Designing a minibinder against a response regulatory domain

A protein surface that mixes greasy side chains with acidic ones poses an awkward chemical problem. A binder gains by covering the nonpolar parts, but any carboxylate it buries along the way loses its water and needs another partner. The site considered here, on a response regulatory domain-containing protein from Pseudomonadota, has this mixed character across a helix and nearby loops.

Target sequence: MIVEDQAILAMELELVLGDAGCDVVGCAMDREGAFQIAERERPTLALVDVNLLDGMTGPQIAHRLVTEYGTAVVFLTANPEQIPDGFAGALGAVCKPFDEQTIRAVVAFAGQFILNRTVGDPPRKFRLAPWLSTPPATIAPH

The starting minibinder has 88 residues, arranged as three helices with a loop between the first two, and the model cannot place it reliably on the target.

Starting sequence: MSEVLKEELERLEKLMFKILERYKEYVRDRKSGHVFNFDKDELLEQLSDQAEYLIINFYDASESDKKEILQIVKEHLEKKIDEFYEEQ

All structures and binding outcomes here are computed, and none is measured. In each round a script makes one or more substitutions in the template, the best design so far, and they carry forward only if the variant beats it.

Round 1. Is K18R affinity-enhancing, affinity-reducing or neutral? The binder's Lys18 sits in helix 1, with no contacts that can be assigned.

Prediction: affinity-enhancing, and the variant becomes the template. Arg18 lies against the target's Leu15 and forms a salt bridge with its Asp19. Lysine is also positive, so the advantage probably comes from arginine's longer reach and its flat guanidinium group, which pairs well with a carboxylate.

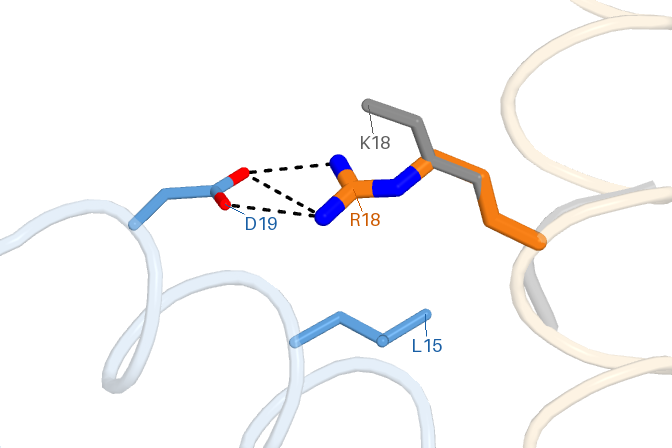
K18R beside the target's Leu15 and Asp19, with the old side chain in gray, the new one in orange and target residues in blue. These views use one predicted model apiece and draw its polar contacts as dashes; the description keeps to bonds found in a majority of the models.

Round 2. What does F36N/F58Y do to affinity? The binder's loop residue Phe36 rests on the target's Ala7 and Met29, while Phe58 in helix 2 covers the target's Pro97, Phe98 and Asp99.

Prediction: affinity falls sharply, and the binder no longer docks convincingly. Asparagine removes a nonpolar ring, and tyrosine adds a hydroxyl that may be hard to accommodate. Either could be responsible.

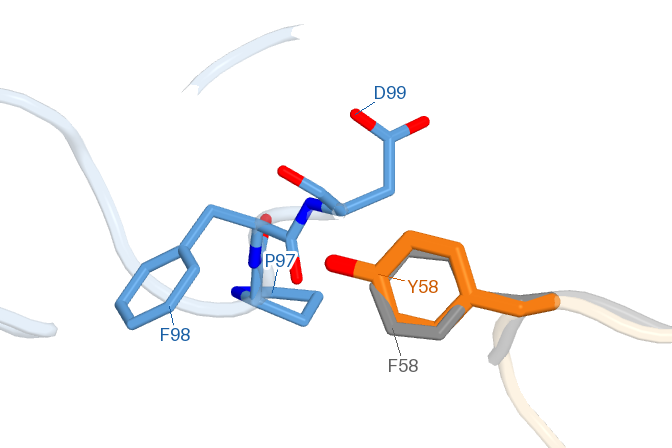
F58Y overlaid on the template's pose, with the target's Pro97, Phe98 and Asp99.

Round 3. Could Q50H be a favourable change? Gln50, in the binder's helix 2, touches the target's Ile8 and hydrogen bonds to its Glu12.

Prediction: yes, favourable, and His50 joins the template. It keeps both interactions and also reaches the target's Leu9, while the binder's Leu15 settles against Glu12. Imidazole seems to suit this spot by offering a hydrogen bond donor to the acid and a flat face to the aliphatic side chains.

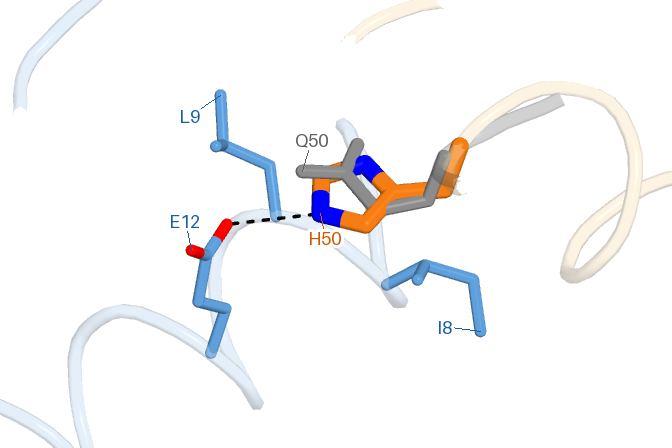
Q50H with the target's Ile8, Leu9 and Glu12.

Round 4. How does binding respond to R18Y/Y26N? In the binder's helix 1, Arg18 engages the target's Leu15 and Asp19, and Tyr26 leans on its Met11.

Prediction: binding suffers badly, leaving no dependable pose. The pair removes both the charge that meets Asp19 and a ring that covers Met11, and the two costs cannot be separated here.

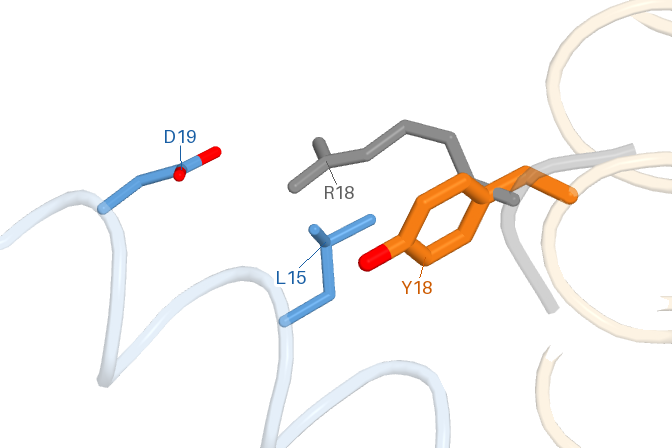
R18Y with the target's Leu15 and Asp19.

Round 5. Does Y23F enhance affinity, reduce it or leave it alone? The binder's Tyr23, in helix 1, contacts the target's Met11.

Prediction: neutral, so Tyr23 stays. Phe23 holds the same contact, and the binder's Ile19 now touches Met11 too. The hydroxyl appears dispensable.

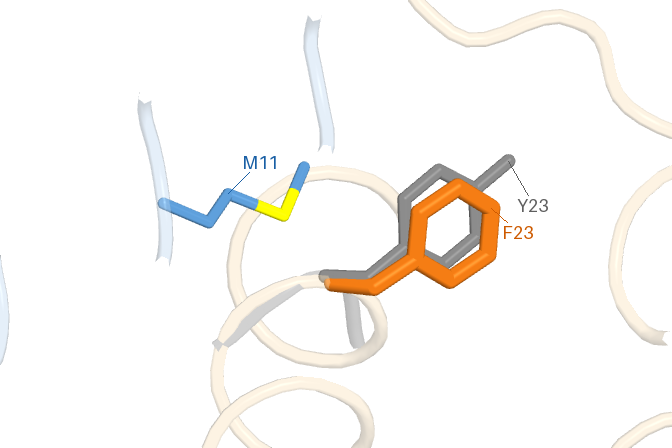
Y23F with the target's Met11.

Round 6. What is the effect of Y23M on affinity? The starting point is again the binder's Tyr23 against the target's Met11.

Prediction: affinity drops steeply. Met23 reaches both Ile8 and Met11 on the target, but elsewhere the binder's Phe36 leaves Met29, its Phe38 leaves Ala7 and its Gln46 leaves Ile8. A rigid six-membered ring at position 23 may brace the surrounding interface in a way that a flexible chain cannot.

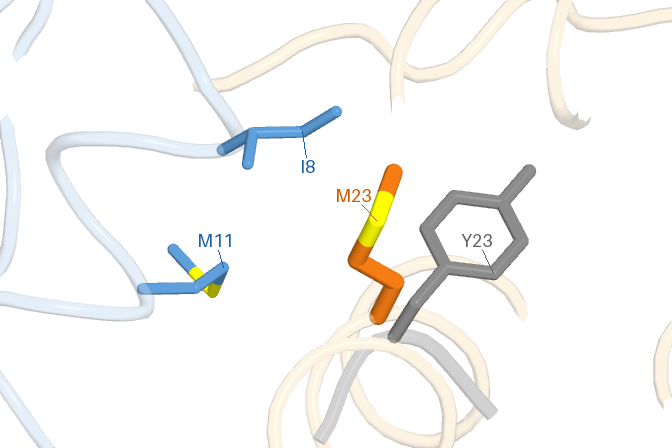
Y23M with the target's Ile8 and Met11.

Round 7. Would Y53T/N57L/L70V be favourable? Tyr53 and Asn57 in the binder's helix 2 both meet the target's Pro97. Leu70 in helix 3 makes no lasting contact with the target.

Prediction: no, strongly unfavourable. Thr53 only grazes Pro97, Leu57 still presses against it, and Val70 remains out of contact. The binder's His50 also loses the target's Leu9. Aromatic rings stack well on proline, so losing Tyr53 is a plausible cause, though the other substitutions may contribute.

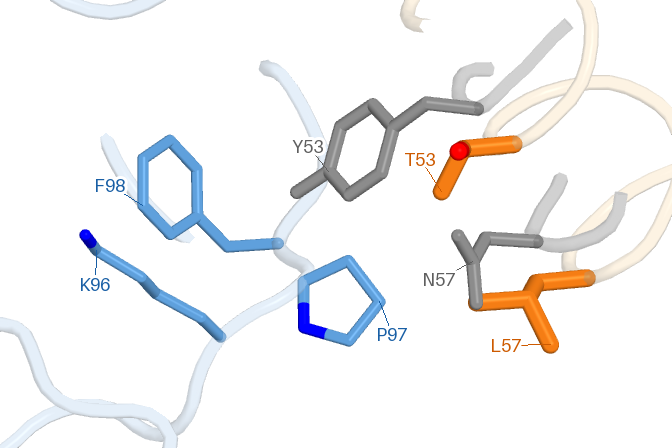
Y53T and N57L with the target's Lys96, Pro97 and Phe98.

Round 8. What happens to binding with I19L/H50Y/F58M? The binder's Ile19 in helix 1 touches the target's Ile8 and Glu12. His50 contacts Ile8 and Leu9 and hydrogen bonds to Glu12, and Phe58 lies on the target's Pro97 to Asp99.

Prediction: binding is much worse, and the model cannot settle on a placement. Three interface side chains change shape at once. Tyrosine may be too long to preserve the Glu12 hydrogen bond, but no single substitution can be blamed.

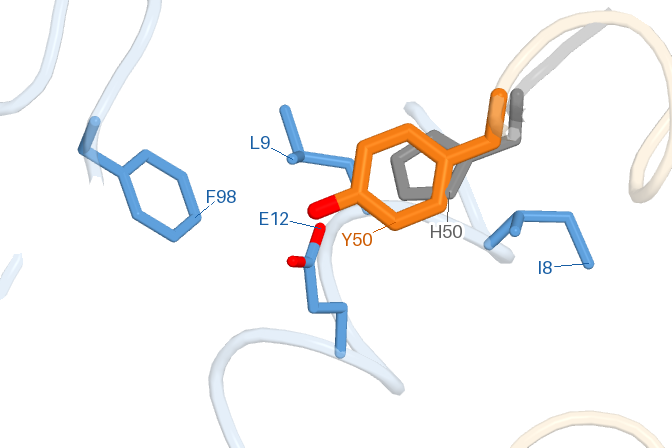
H50Y overlaid on the template's pose, with the target's Ile8, Leu9, Glu12 and Phe98.

Round 9. Is L47P/N57D/F58Y enhancing, reducing or neutral for affinity? All three positions lie in the binder's helix 2, where Leu47 meets the target's Ile8, Asn57 its Pro97, and Phe58 its Pro97 to Asp99.

Prediction: strongly affinity-reducing, with no trustworthy pose. Proline tends to break helices, and Asp57 brings negative charge toward an already acidic target. F58Y features in a second large loss, though again in company.

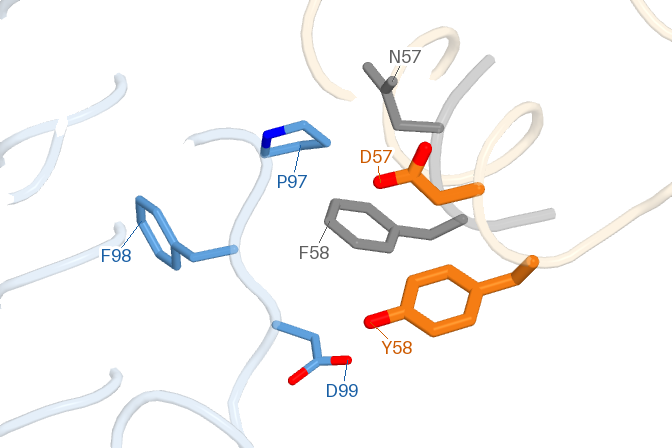
F58Y and N57D overlaid on the template's pose, with the target's Pro97, Phe98 and Asp99.

Round 10. How does Y23H/F36Y/L54F affect affinity? The binder's Tyr23 touches the target's Met11, Phe36 sits on Ala7, Met11 and Met29, and Leu54 in helix 2 just brushes Glu12.

Prediction: affinity decreases greatly. Yet His23 keeps Met11, Tyr36 adds the target's Ala10, Phe54 presses on Glu12, and the binder's Ile19 gains Met11. The contacts alone do not explain the loss. Possible costs include more polar rings on a greasy patch and a phenyl ring crowding a carboxylate.

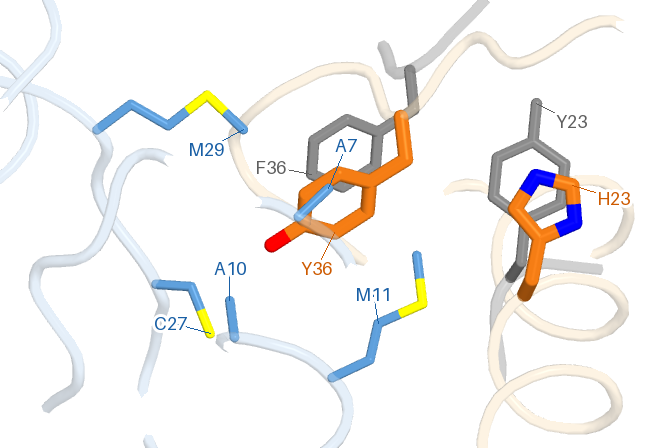
F36Y and Y23H with the target's Ala7, Ala10, Met11, Cys27 and Met29.

Round 11. Is R18W a favourable substitution? The binder's Arg18 lies along the target's Leu15 and pairs with its Asp19.

Prediction: no, very unfavourable, and the docking becomes uncertain. This time position 18 changes alone. Tryptophan offers ample nonpolar surface but no charge, which suggests that the salt bridge matters, although its bulk could also interfere.

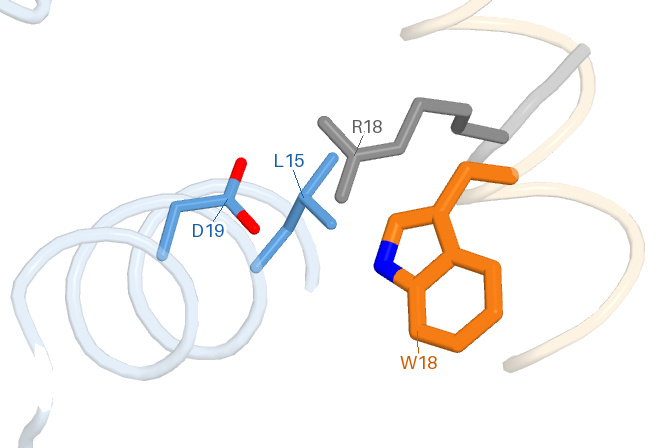
R18W with the target's Leu15 and Asp19.

Round 12. How would you characterise the effect of F38Y on binding? Phe38, in the binder's loop, contacts the target's Ala7.

Prediction: binding is essentially unaltered, and the template stands. Tyr38 only skims Ala7. The binder's His34 picks up the target's Met29, while the binder's Leu15 loses Glu12, so these small shifts may cancel.

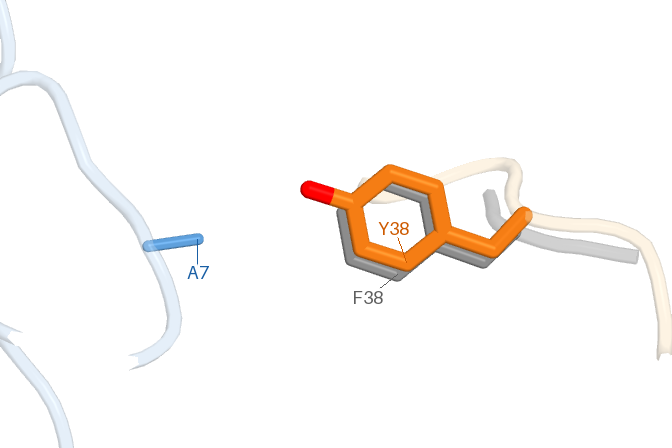
F38Y with the target's Ala7.

Round 13. Does L15M/Y23F/H34Y raise affinity, lower it or neither? The binder's Leu15 in helix 1 touches the target's Glu12, and Tyr23 touches its Met11. His34, in the loop, has no consistent target partner.

Prediction: affinity-enhancing, and all three enter the template. Tyr34 hydrogen bonds to the backbone of the target's Glu4 and nestles against Ala10, Cys27 and Met29. The binder's Met15 lightly touches the target's Glu12 and Leu15. Phe23 keeps Met11, Ile19 joins it there, and Phe38 loses Ala7. Since Y23F alone is neutral, Tyr34's combination of a packing ring and a bonding hydroxyl is an attractive explanation, but it is never tested separately.

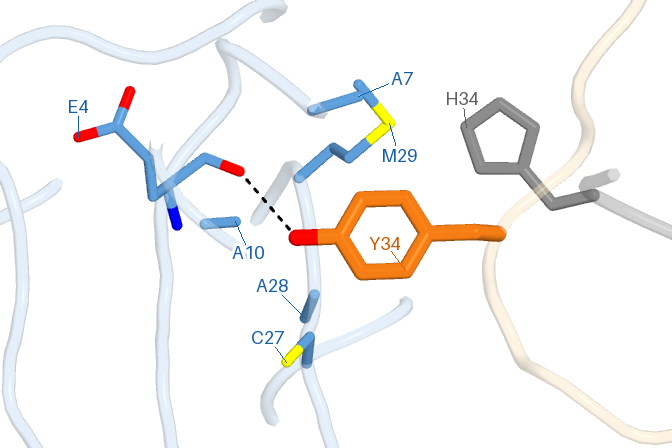
H34Y, with the old binder overlaid on the new pose, near the target's Glu4, Ala7, Ala10, Cys27, Ala28 and Met29.

Round 14. What does G33P do to affinity? Gly33, in the binder's loop, has no persistent contact with the target.

Prediction: no discernible effect, so glycine remains. Pro33 reaches the target's Cys27, but this added contact is apparently worth little.

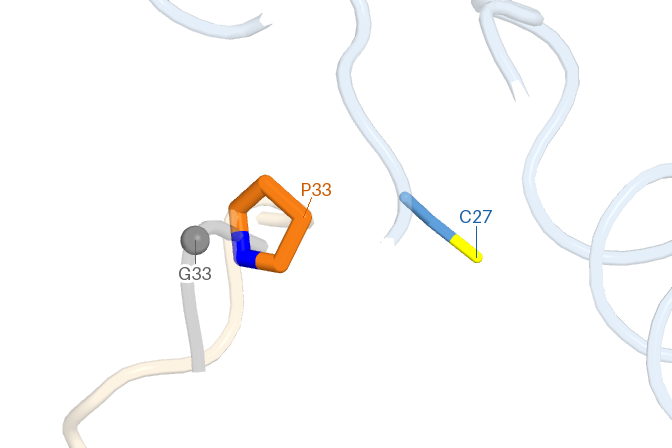
G33P with the target's Cys27.

Round 15. Might F38W/E87S be favourable? Neither the binder's Phe38 nor Glu87, at the end of helix 3, now stays in contact with the target.

Prediction: yes, favourable, and both are carried forward. Trp38 reaches the target's Ile8, while Ser87 makes no steady contact. The larger indole probably spans a gap that phenylalanine and tyrosine leave open. Removing a negative charge could also help against an acidic target, so the credit is uncertain.

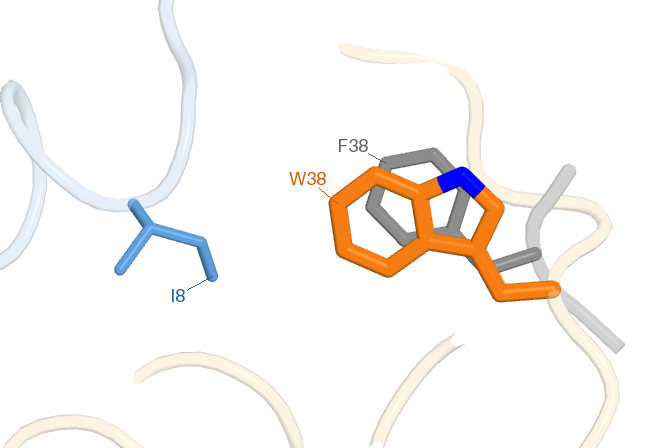
F38W with the target's Ile8.

Round 16. How does binding fare with K40R? The binder's Lys40, in helix 2, has no regular partner on the target.

Prediction: binding is about the same, and Lys40 stays. Arg40 finds no partner either. The swap that helps at position 18 seems to do little without an acid in reach.

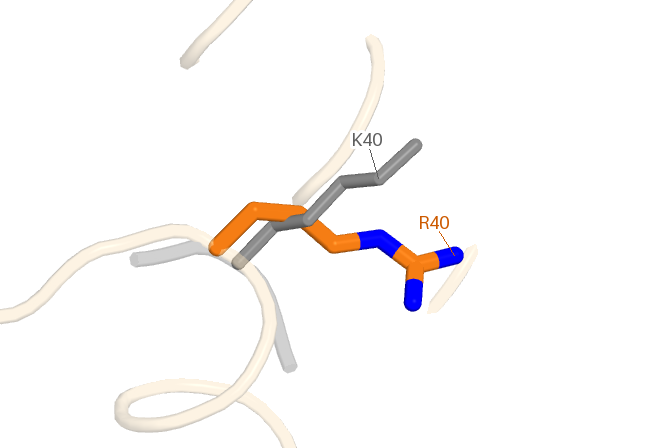
K40R, with no target residue close enough to be drawn.

Round 17. Is R22K affinity-enhancing, affinity-reducing or neutral? Arg22, in the binder's helix 1, lies against the target's Met11 and Glu14 and forms a salt bridge with the latter.

Prediction: neutral, so Arg22 is kept. Lys22 preserves these interactions and also touches the target's Leu15. Glu14 appears to be within easy reach of either positive side chain.

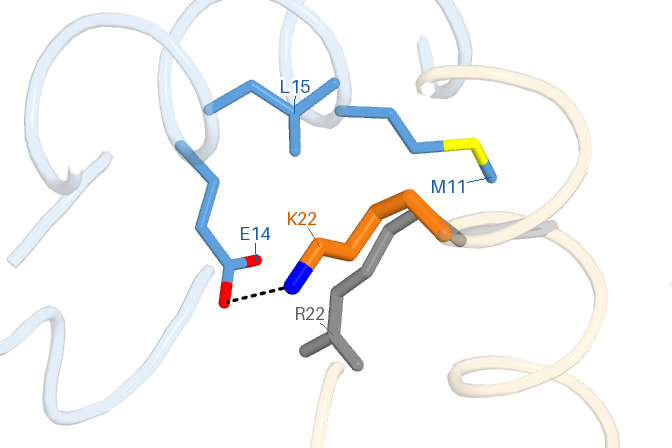
R22K with the target's Met11, Glu14 and Leu15.

Round 18. What is the effect of G33P on affinity now that the template carries Trp38 and Ser87? Here the binder's Gly33 faintly touches the target's Cys27 and Met29.

Prediction: no clear change, and the template stands. Pro33 sits more firmly on both, and the binder's Tyr34 gains the target's Asp5, but Arg22 loses its packing against the target's Glu14. Gains and losses may offset each other.

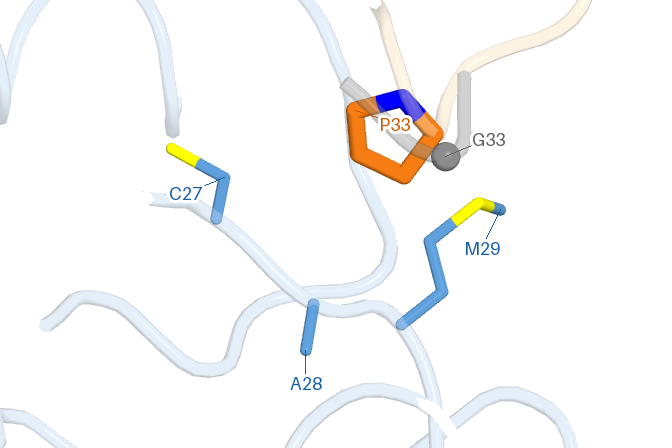
G33P with the target's Cys27, Ala28 and Met29.

Round 19. Would R22K/V35D be favourable? The binder's Arg22 touches the target's Met11 and pairs with Glu14, while Val35 in the loop has no stable target contact.

Prediction: neither favourable nor harmful, and neither is adopted. Lys22 again keeps the salt bridge and adds the target's Leu15. Asp35 stays off the interface, which is probably why its charge is tolerated.

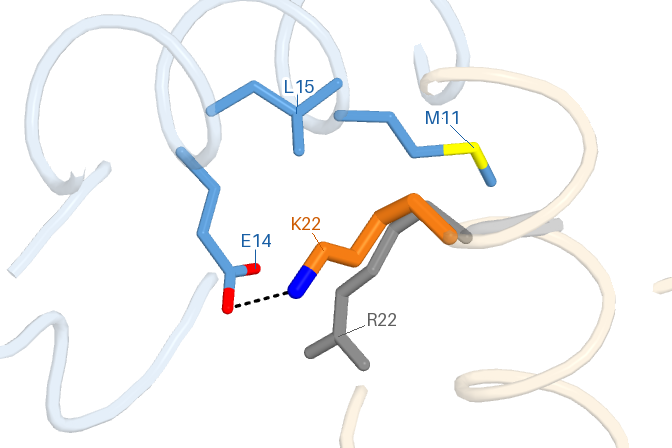
R22K with the target's Met11, Glu14 and Leu15.

The best design overall is the template from round 15, carrying L15M/K18R/Y23F/H34Y/F38W/Q50H/E87S. It is predicted to bind far better than the starting design, and its interface is modelled with confidence.

Final sequence: MSEVLKEELERLEKMMFRILERFKEYVRDRKSGYVFNWDKDELLEQLSDHAEYLIINFYDASESDKKEILQIVKEHLEKKIDEFYESQ

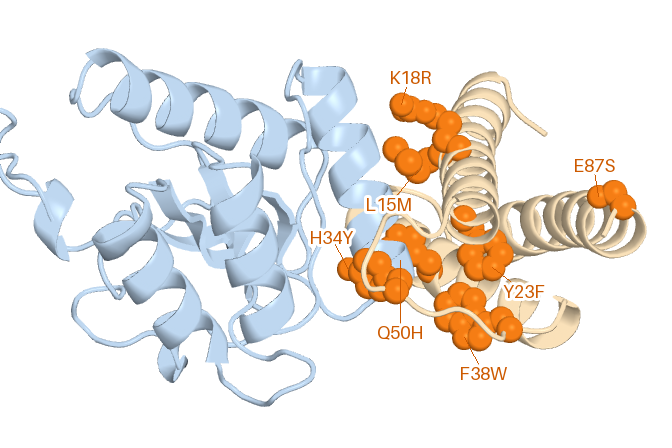
The final complex, with the target in pale blue, the binder in pale orange and side chains that differ from the start as orange spheres.

The predictions favour a binder that covers the target's nonpolar patches and supplies partners for the acids beside them. The binder's Ile19, Phe23, Tyr26 and Phe36 surround the target's Met11, with Phe or Tyr preferred at position 23. Ile19, Trp38, Leu47 and His50 cover the target's Ile8. In the loop, Tyr34 spans the target's Ala7, Ala10, Cys27 and Met29 and bonds to the Glu4 backbone. Tyr53, Asn57 and Phe58 hold the target's Pro97 region, though their individual worth is untested.

For the target's acids, the predictions favour arginine at binder position 18 for Asp19, arginine or lysine at 22 for Glu14, and histidine at 50 for Glu12. Tyr26 also hydrogen bonds to Glu14. They argue against an aromatic at 18 or methionine at 23 and, less directly, against proline within helix 2 or small or more polar replacements for the interface rings. Extra contacts alone do not ensure better predicted binding, and the changes at positions 33, 35 and 40 make little difference.